A tyrosine on one of the target's helices offers a binder both an aromatic face and a polar hydroxyl group. Nearby lie leucines, an isoleucine and a phenylalanine, bordered by serines and glutamates. The target is a head-tail connector protein from Bacillota, and the binder is a helical miniprotein of 77 residues.

Target sequence: MSQELLNETKEYLRIEVDYTEEDPFLSNLILAAKEYVKNATSVVVDDSNGLHRLAIFILISHWYENREAVSTGSVSKNLEFSLKSILLQIENCYSGDVL

Starting binder: ELIRLMILIYREMTKNKPKIKEEDIEKAKEMLEEKIRQAPPEERKEYMLMVEAFIELLEDMYEEAQAEKEEEELLNN

Structure prediction before any mutation:
Amino acid sequence: MSQELLNETKEYLRIEVDYTEEDPFLSNLILAAKEYVKNATSVVVDDSNGLHRLAIFILISHWYENREAVSTGSVSKNLEFSLKSILLQIENCYSGDVL
Amino acid sequence: ELIRLMILIYREMTKNKPKIKEEDIEKAKEMLEEKIRQAPPEERKEYMLMVEAFIELLEDMYEEAQAEKEEEELLNN
Repeated sequence: MSQELLNETKEYLRIEVDYTEEDPFLSNLILAAKEYVKNATSVVVDDSNGLHRLAIFILISHWYENREAVSTGSVSKNLEFSLKSILLQIENCYSGDVL
Repeated sequence: ELIRLMILIYREMTKNKPKIKEEDIEKAKEMLEEKIRQAPPEERKEYMLMVEAFIELLEDMYEEAQAEKEEEELLNN
């Protein structure tokens, strides 16, 4: 797991870098987001690609917030459907496909 | 830059999800379109694709929040 990606994830979630109590959870979310994108697009996440980073950080933010909403029974699966547009663009732009 | 702005917008809107207004989405759209106009020409196509997909995500979030708000208002009447 890249420490730079973990620190960046904390920055976007507004978690202090020296607050390490959630680091294992965040690391798992990063891995899950990368696997989600890979499974949906057949494209391995490139940490330097802006669209890939956008997709994984939105997923991480969603699951981080959704974890806290579990006690209310709320499910935000609509976000996963909304991500289809981003995921399709990753798939199309990665291959150099012309539409 | 664009990704940092998008994540900040996303976080703020999810933080205030029950209070999301249509004007919040329009403000985000204007901010993101400004970033496209400021982008180097070689990056503009990528920026446009990312913004288009991101705005669709925000609109879906707004619709979800509006549905939840309407349900609460019916229960309170």

All structures and binding effects here come from computation, not from measurement. Each design is made from, and compared with, the best one so far, called the parent.

I3, in the binder's first helix, rests against target G50 and L54. Is the I3M variant a weaker or stronger partner for the target? Stronger, the prediction says, and it becomes the parent. Methionine keeps target L54, leaves G50 and reaches Y12, R53 and F57. Its longer, flexible chain probably covers nonpolar surface that isoleucine cannot reach.

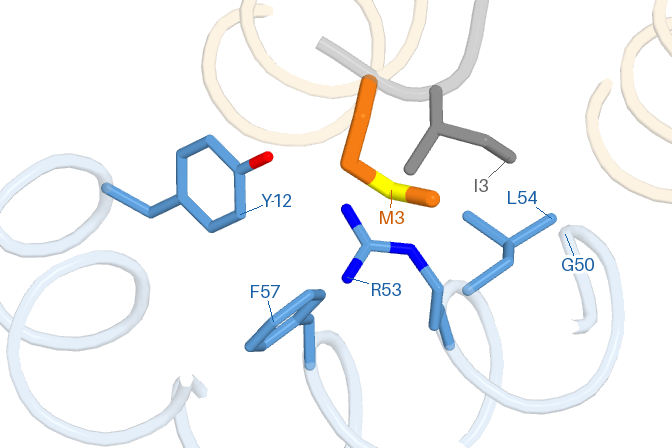
I3M beside target Y12, G50, R53, L54 and F57, with the old side chain gray, the new one orange and target residues blue. Only one of the repeated predictions is pictured each time, with dashes for its possible hydrogen bonds; the text counts only contacts that most of the models share.

E64, in the binder's third helix, touches target N78 and hydrogen-bonds to S82. Does E64R confer improved recognition of the target? No; predicted recognition is about the same, and the parent stays. Arginine meets target N78 and F81, while binder D60 takes up a hydrogen bond to target S82, so gains and losses may balance.

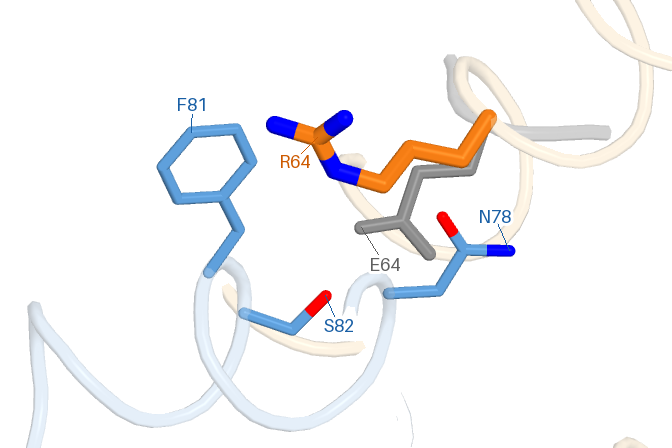
E64R with target N78, F81 and S82.

Binder K17, in a loop, only grazes target N78, and binder E42, in the third helix, has no lasting contact. Are K17L and E42S together likely to hurt the interaction? No, it probably stays the same, and neither is kept. Binder Y10 picks up target L79, but neither new residue settles against the target, suggesting that both are peripheral.

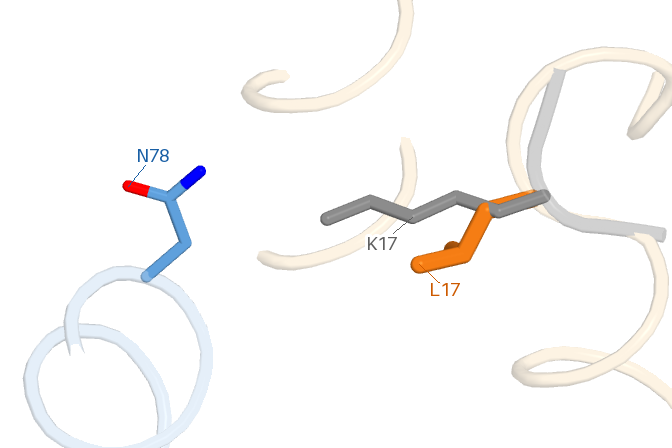
K17L near target N78.

I7, in the binder's first helix, lies against target Y12 and F57. Is binding enhanced by I7Y? No, predicted binding is greatly diminished, and the design is dropped. The binder can no longer be placed reliably on the target. A large ring with a polar tip is probably too much for a space that suits isoleucine.

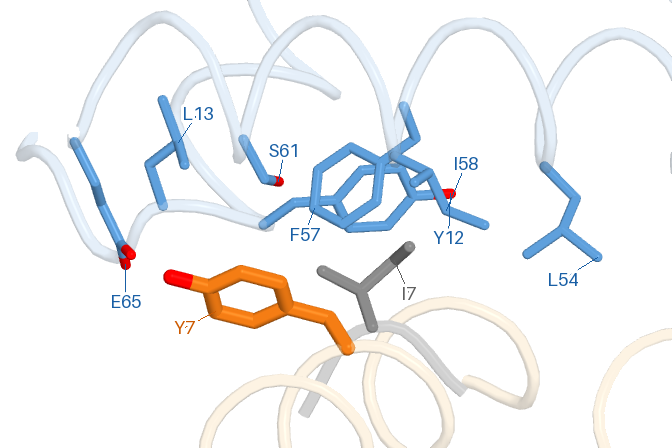
I7Y among target Y12, L54, F57, I58 and their neighbors.

E46, in the binder's third helix, hydrogen-bonds to the backbone of target G50. Does E46V strengthen the binder's hold? No, modelled binding gets much weaker, so glutamate stays. No dependable arrangement of the complex emerges. Valine's side chain cannot accept a hydrogen bond, which may cost the binder an anchor.

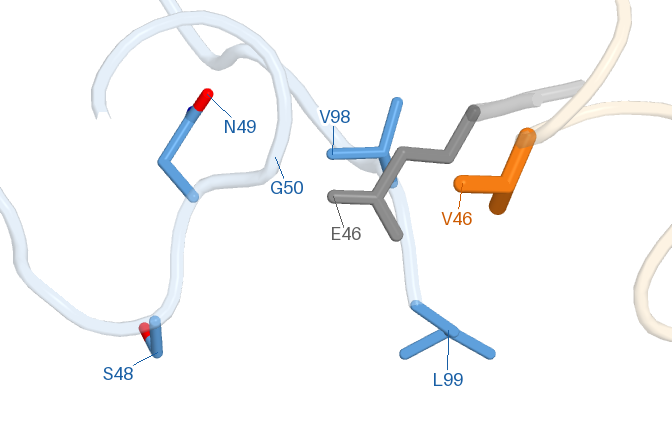
E46V near target S48, N49 and G50.

L57, in the binder's third helix, nestles against target I58, S82 and I86. Would you expect L57M to help the binder engage the target? No, predicted engagement seems unaffected, and leucine is retained. Methionine touches the same residues, apparently supplying a similar amount of nonpolar surface.

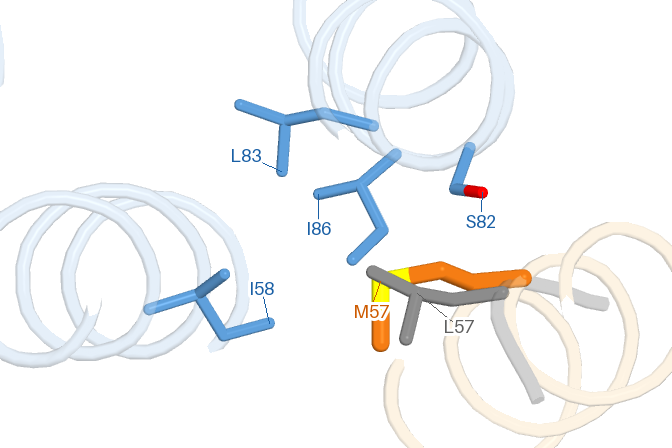
L57M with target I58, S82, L83 and I86.

Farther along that helix, binder E68 hydrogen-bonds to target N78. Is the E68K variant a weaker or stronger partner? Apparently neither, in the model, so the parent stands. Lysine makes no persistent contact. The lost bond is probably worth little, as is common where water can substitute for either partner.

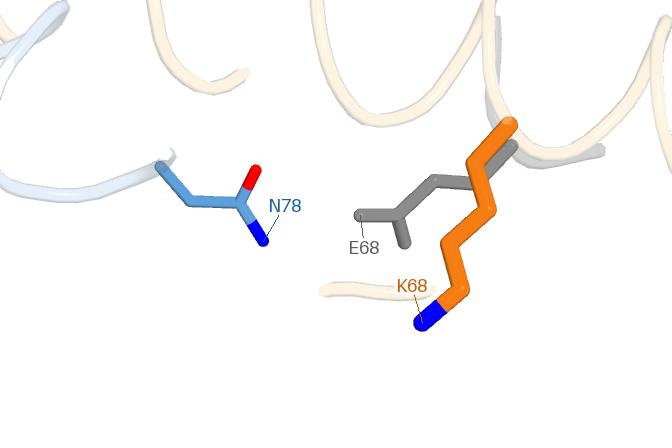
E68K near target N78.

E56, also in the binder's third helix, leans on target S85 and hydrogen-bonds to it. Does E56R confer improved recognition? No; computed recognition hardly changes, and the replacement is set aside. Arginine only brushes target S85, suggesting that neither the bond nor the negative charge is essential.

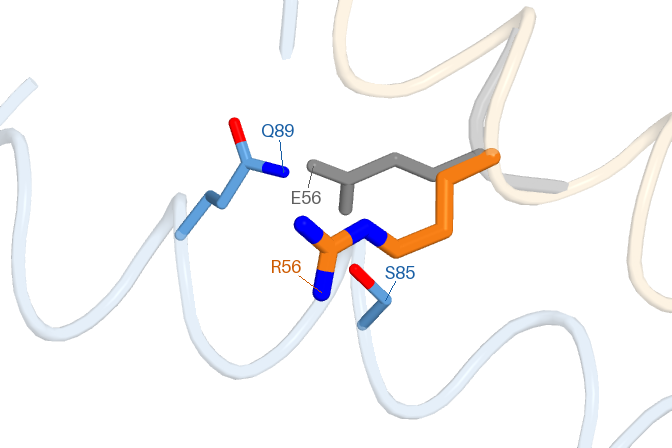
E56R with target S85 and Q89.

The parent still has E46 bonded to the backbone of target G50. Is E46I likely to hurt the interaction? Yes, it is predicted to hurt badly, and it is discarded. The binder's position becomes uncertain, as with valine. A larger nonpolar group is no remedy, which points to the missing hydrogen bond, although both replacements also branch close to the backbone and may fit poorly.

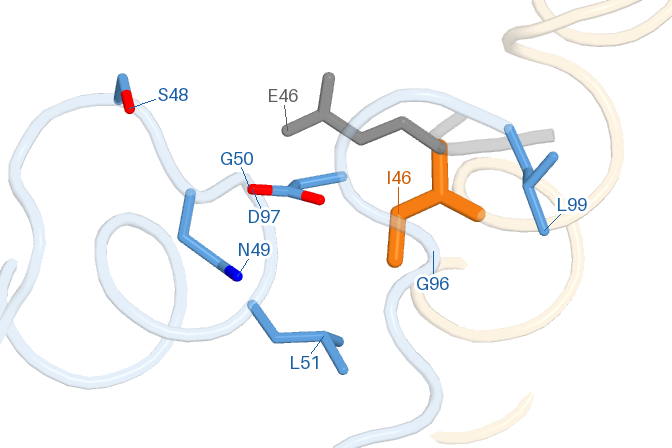
E46I near target S48, N49, G50 and L51.

M6, in the binder's first helix, touches target L54. Is binding enhanced by M6W? No, it is sharply diminished in the prediction, and the parent is unchanged. The model finds no convincing way to seat the binder. Tryptophan is hydrophobic, but its rigid double ring probably needs more room than this position offers.

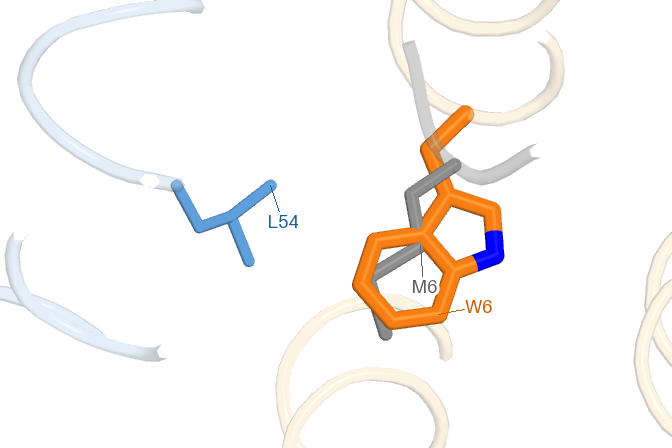
M6W beside target L54.

R11, in the binder's first helix, hydrogen-bonds to the backbone of target Y12 and L13, lies against L13 and forms a salt bridge with E65. Does R11Y strengthen the binder's hold? No, predicted binding is far weaker, so arginine stays. No trustworthy bound structure results. Tyrosine lacks the positive charge and the fan of hydrogen-bond donors that probably let arginine serve backbone and carboxylate at once.

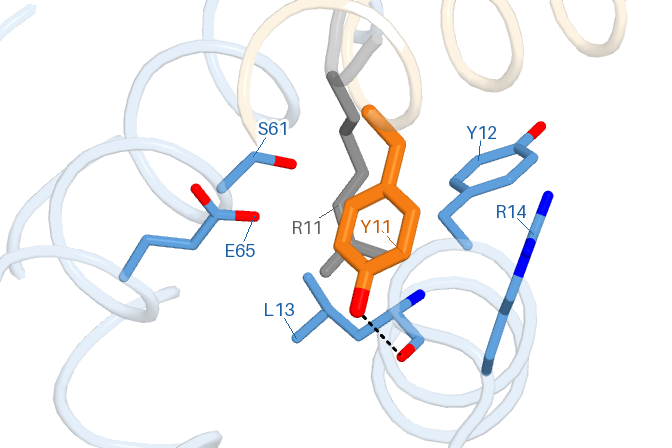
R11Y with target Y12, L13, R14, S61 and E65.

Binder M6 remains in contact with target L54. Would you expect M6N to help engagement? No, it should hinder it severely according to the model, and it is not kept. The binder has no well-defined placement. Excess bulk is an unlikely cause here; a short, polar amide is probably a poor companion for leucine.

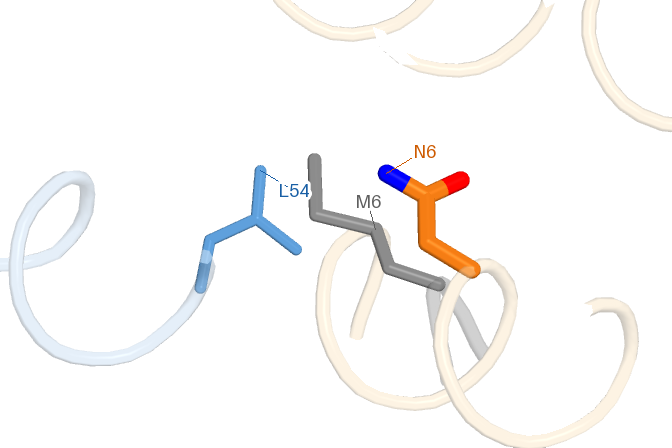
M6N beside target L54.

The next design also replaces binder M6, the neighbor of target L54. Is the M6I variant a weaker or stronger partner? Stronger, it appears from the prediction, and it becomes the parent. Isoleucine keeps the same contact. Elsewhere, binder E46 settles against target G50, and binder E56 no longer leans on target S85. With tryptophan and asparagine in mind, this position seems to want a medium-sized nonpolar chain, though the contacts do not clearly explain isoleucine's edge over methionine.

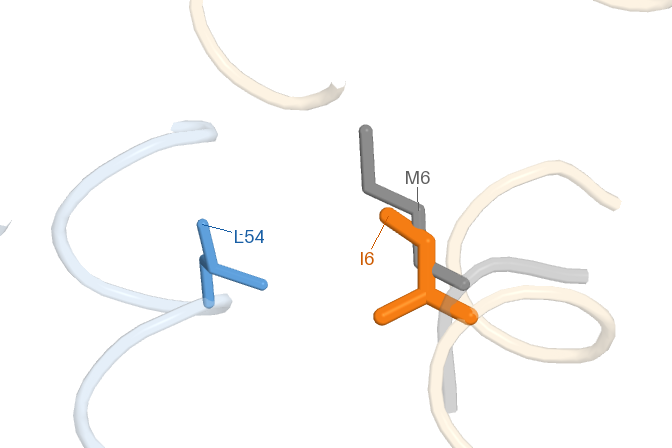
M6I beside target L54.

In the binder's first helix, R4 forms a salt bridge with target E11 and touches Y12, while K15 has no regular partner. Do R4A and K15R together confer improved recognition? Yes, predicted recognition improves, and both pass into the new parent. Alanine keeps target Y12 but gives up the bridge to E11, while binder R15 forms one with target E65. That exchange may be favorable, but neither replacement is tested alone, so the credit cannot be divided.

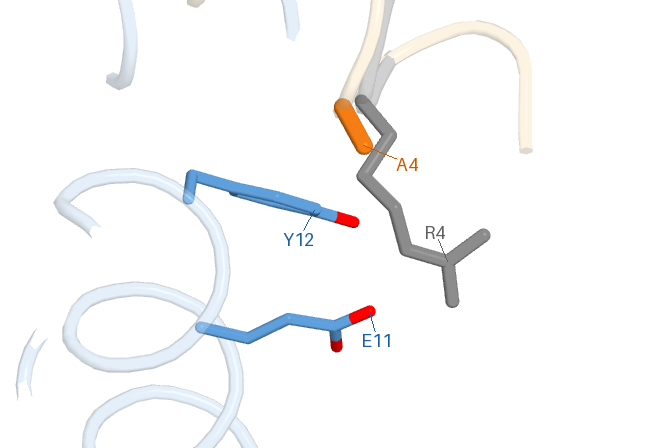
R4A with target E11 and Y12.

D60, in the binder's third helix, makes only glancing contact with target F81 and S82 in this parent. Is D60Q likely to hurt the interaction? No, the modelled interaction stays much the same, and aspartate remains. The longer, neutral glutamine lies more fully against both residues, but evidently adds too little to matter.

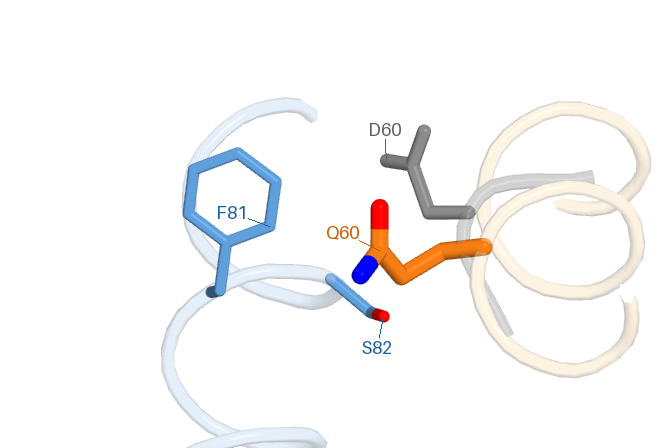
D60Q with target F81 and S82.

Binder E64 now touches only target N78. Is binding enhanced by E64F? Yes, predicted binding is enhanced, and this design becomes the parent. Phenylalanine spreads across target K77, N78 and F81, while binder E56 gains contact with target S85, and binder L57 with target L83 and I86. Arginine also reaches target F81 from here without benefit, so the advantage may come from an uncharged ring covering the aromatic neighbor and the lysine's hydrocarbon stem.

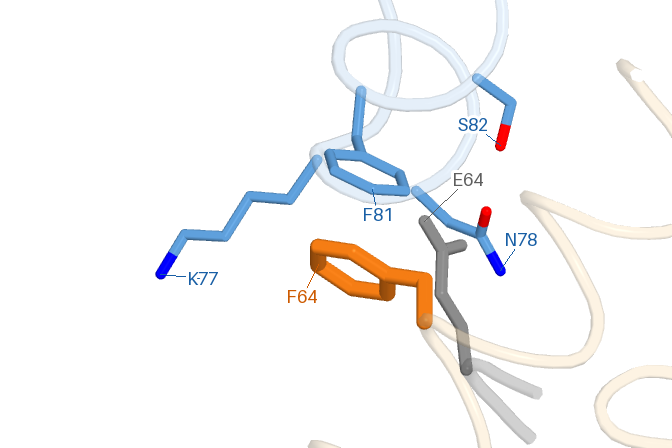
E64F with target K77, N78, F81 and S82.

Binder E1, at the start of the chain, sits near the like-charged target E11. Binder M61, in the third helix, lies against target N78 and makes backbone hydrogen bonds to N78 and S82. Do E1I and M61G together strengthen the binder's hold? No, computed binding gets much weaker, and both are dropped. Isoleucine makes no lasting contact, and glycine keeps only the backbone bond to target N78. Glycine removes a side chain and tends to loosen helices, making it the likelier cause, but the pair is never separated.

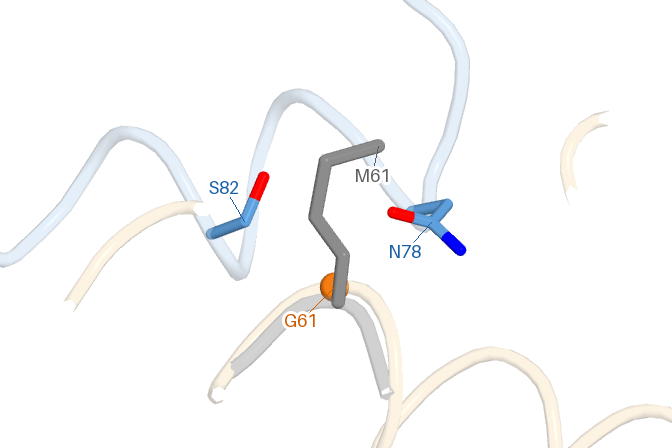
M61G with target N78 and S82.

Binder L57 now contacts target I58, S82, L83 and I86. Would you expect L57F to help engagement? No, it seems unaffected in the prediction, so leucine stays. The ring keeps those neighbors and adds target L79, but binder E56 loses its hydrogen bond to target S85. As with methionine, a different hydrophobic shape seems to be accommodated without reward.

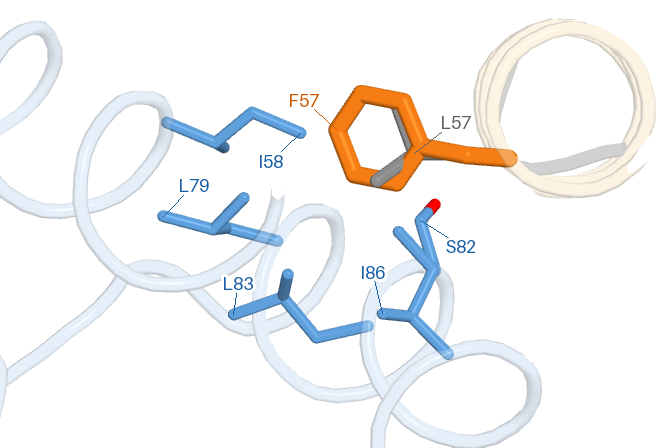
L57F with target I58, L79, S82, L83 and I86.

The best design overall carries I3M, R4A, M6I, K15R and E64F. It is predicted to bind far better than the starting binder, and its interface is modelled with confidence.

Final binder: ELMALIILIYREMTRNKPKIKEEDIEKAKEMLEEKIRQAPPEERKEYMLMVEAFIELLEDMYEFAQAEKEEEELLNN

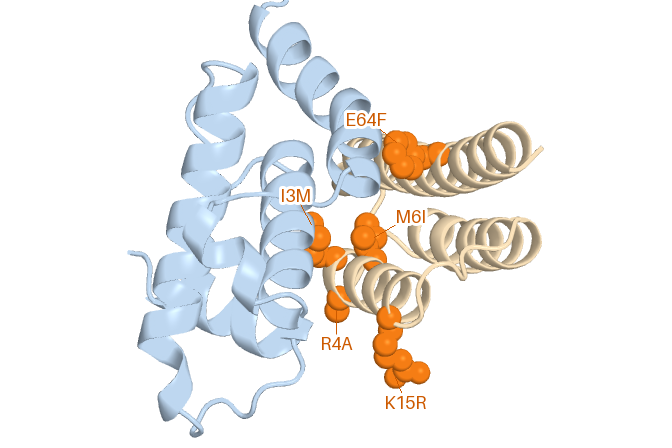
The final complex, with the target pale blue, the binder pale orange and side chains that differ from the start as orange spheres.

The predictions favor a binder that covers target Y12, L54, F57 and I58 with well-fitted hydrophobic side chains. In the binder's first helix, that means a long, flexible methionine at 3 and compact isoleucines at 6 and 7, with Y10 against target I58 and S61. In its third helix, F54 meets target L54 and I58, position 57 accepts leucine, methionine or phenylalanine, and an aromatic ring at 64 suits target K77, N78 and F81.

Two polar anchors appear to matter: binder R11, for the target's backbone at L13 and its E65, and binder E46, for the backbone of target G50. Binder A4 and R15 are favored as a pair, while positions 56, 60 and 68 tolerate the charge changes tried. The predictions argue against large rings at binder positions 6 and 7, a polar amide at 6, trading either anchor for a nonpolar or aromatic side chain and, less certainly, glycine at 61.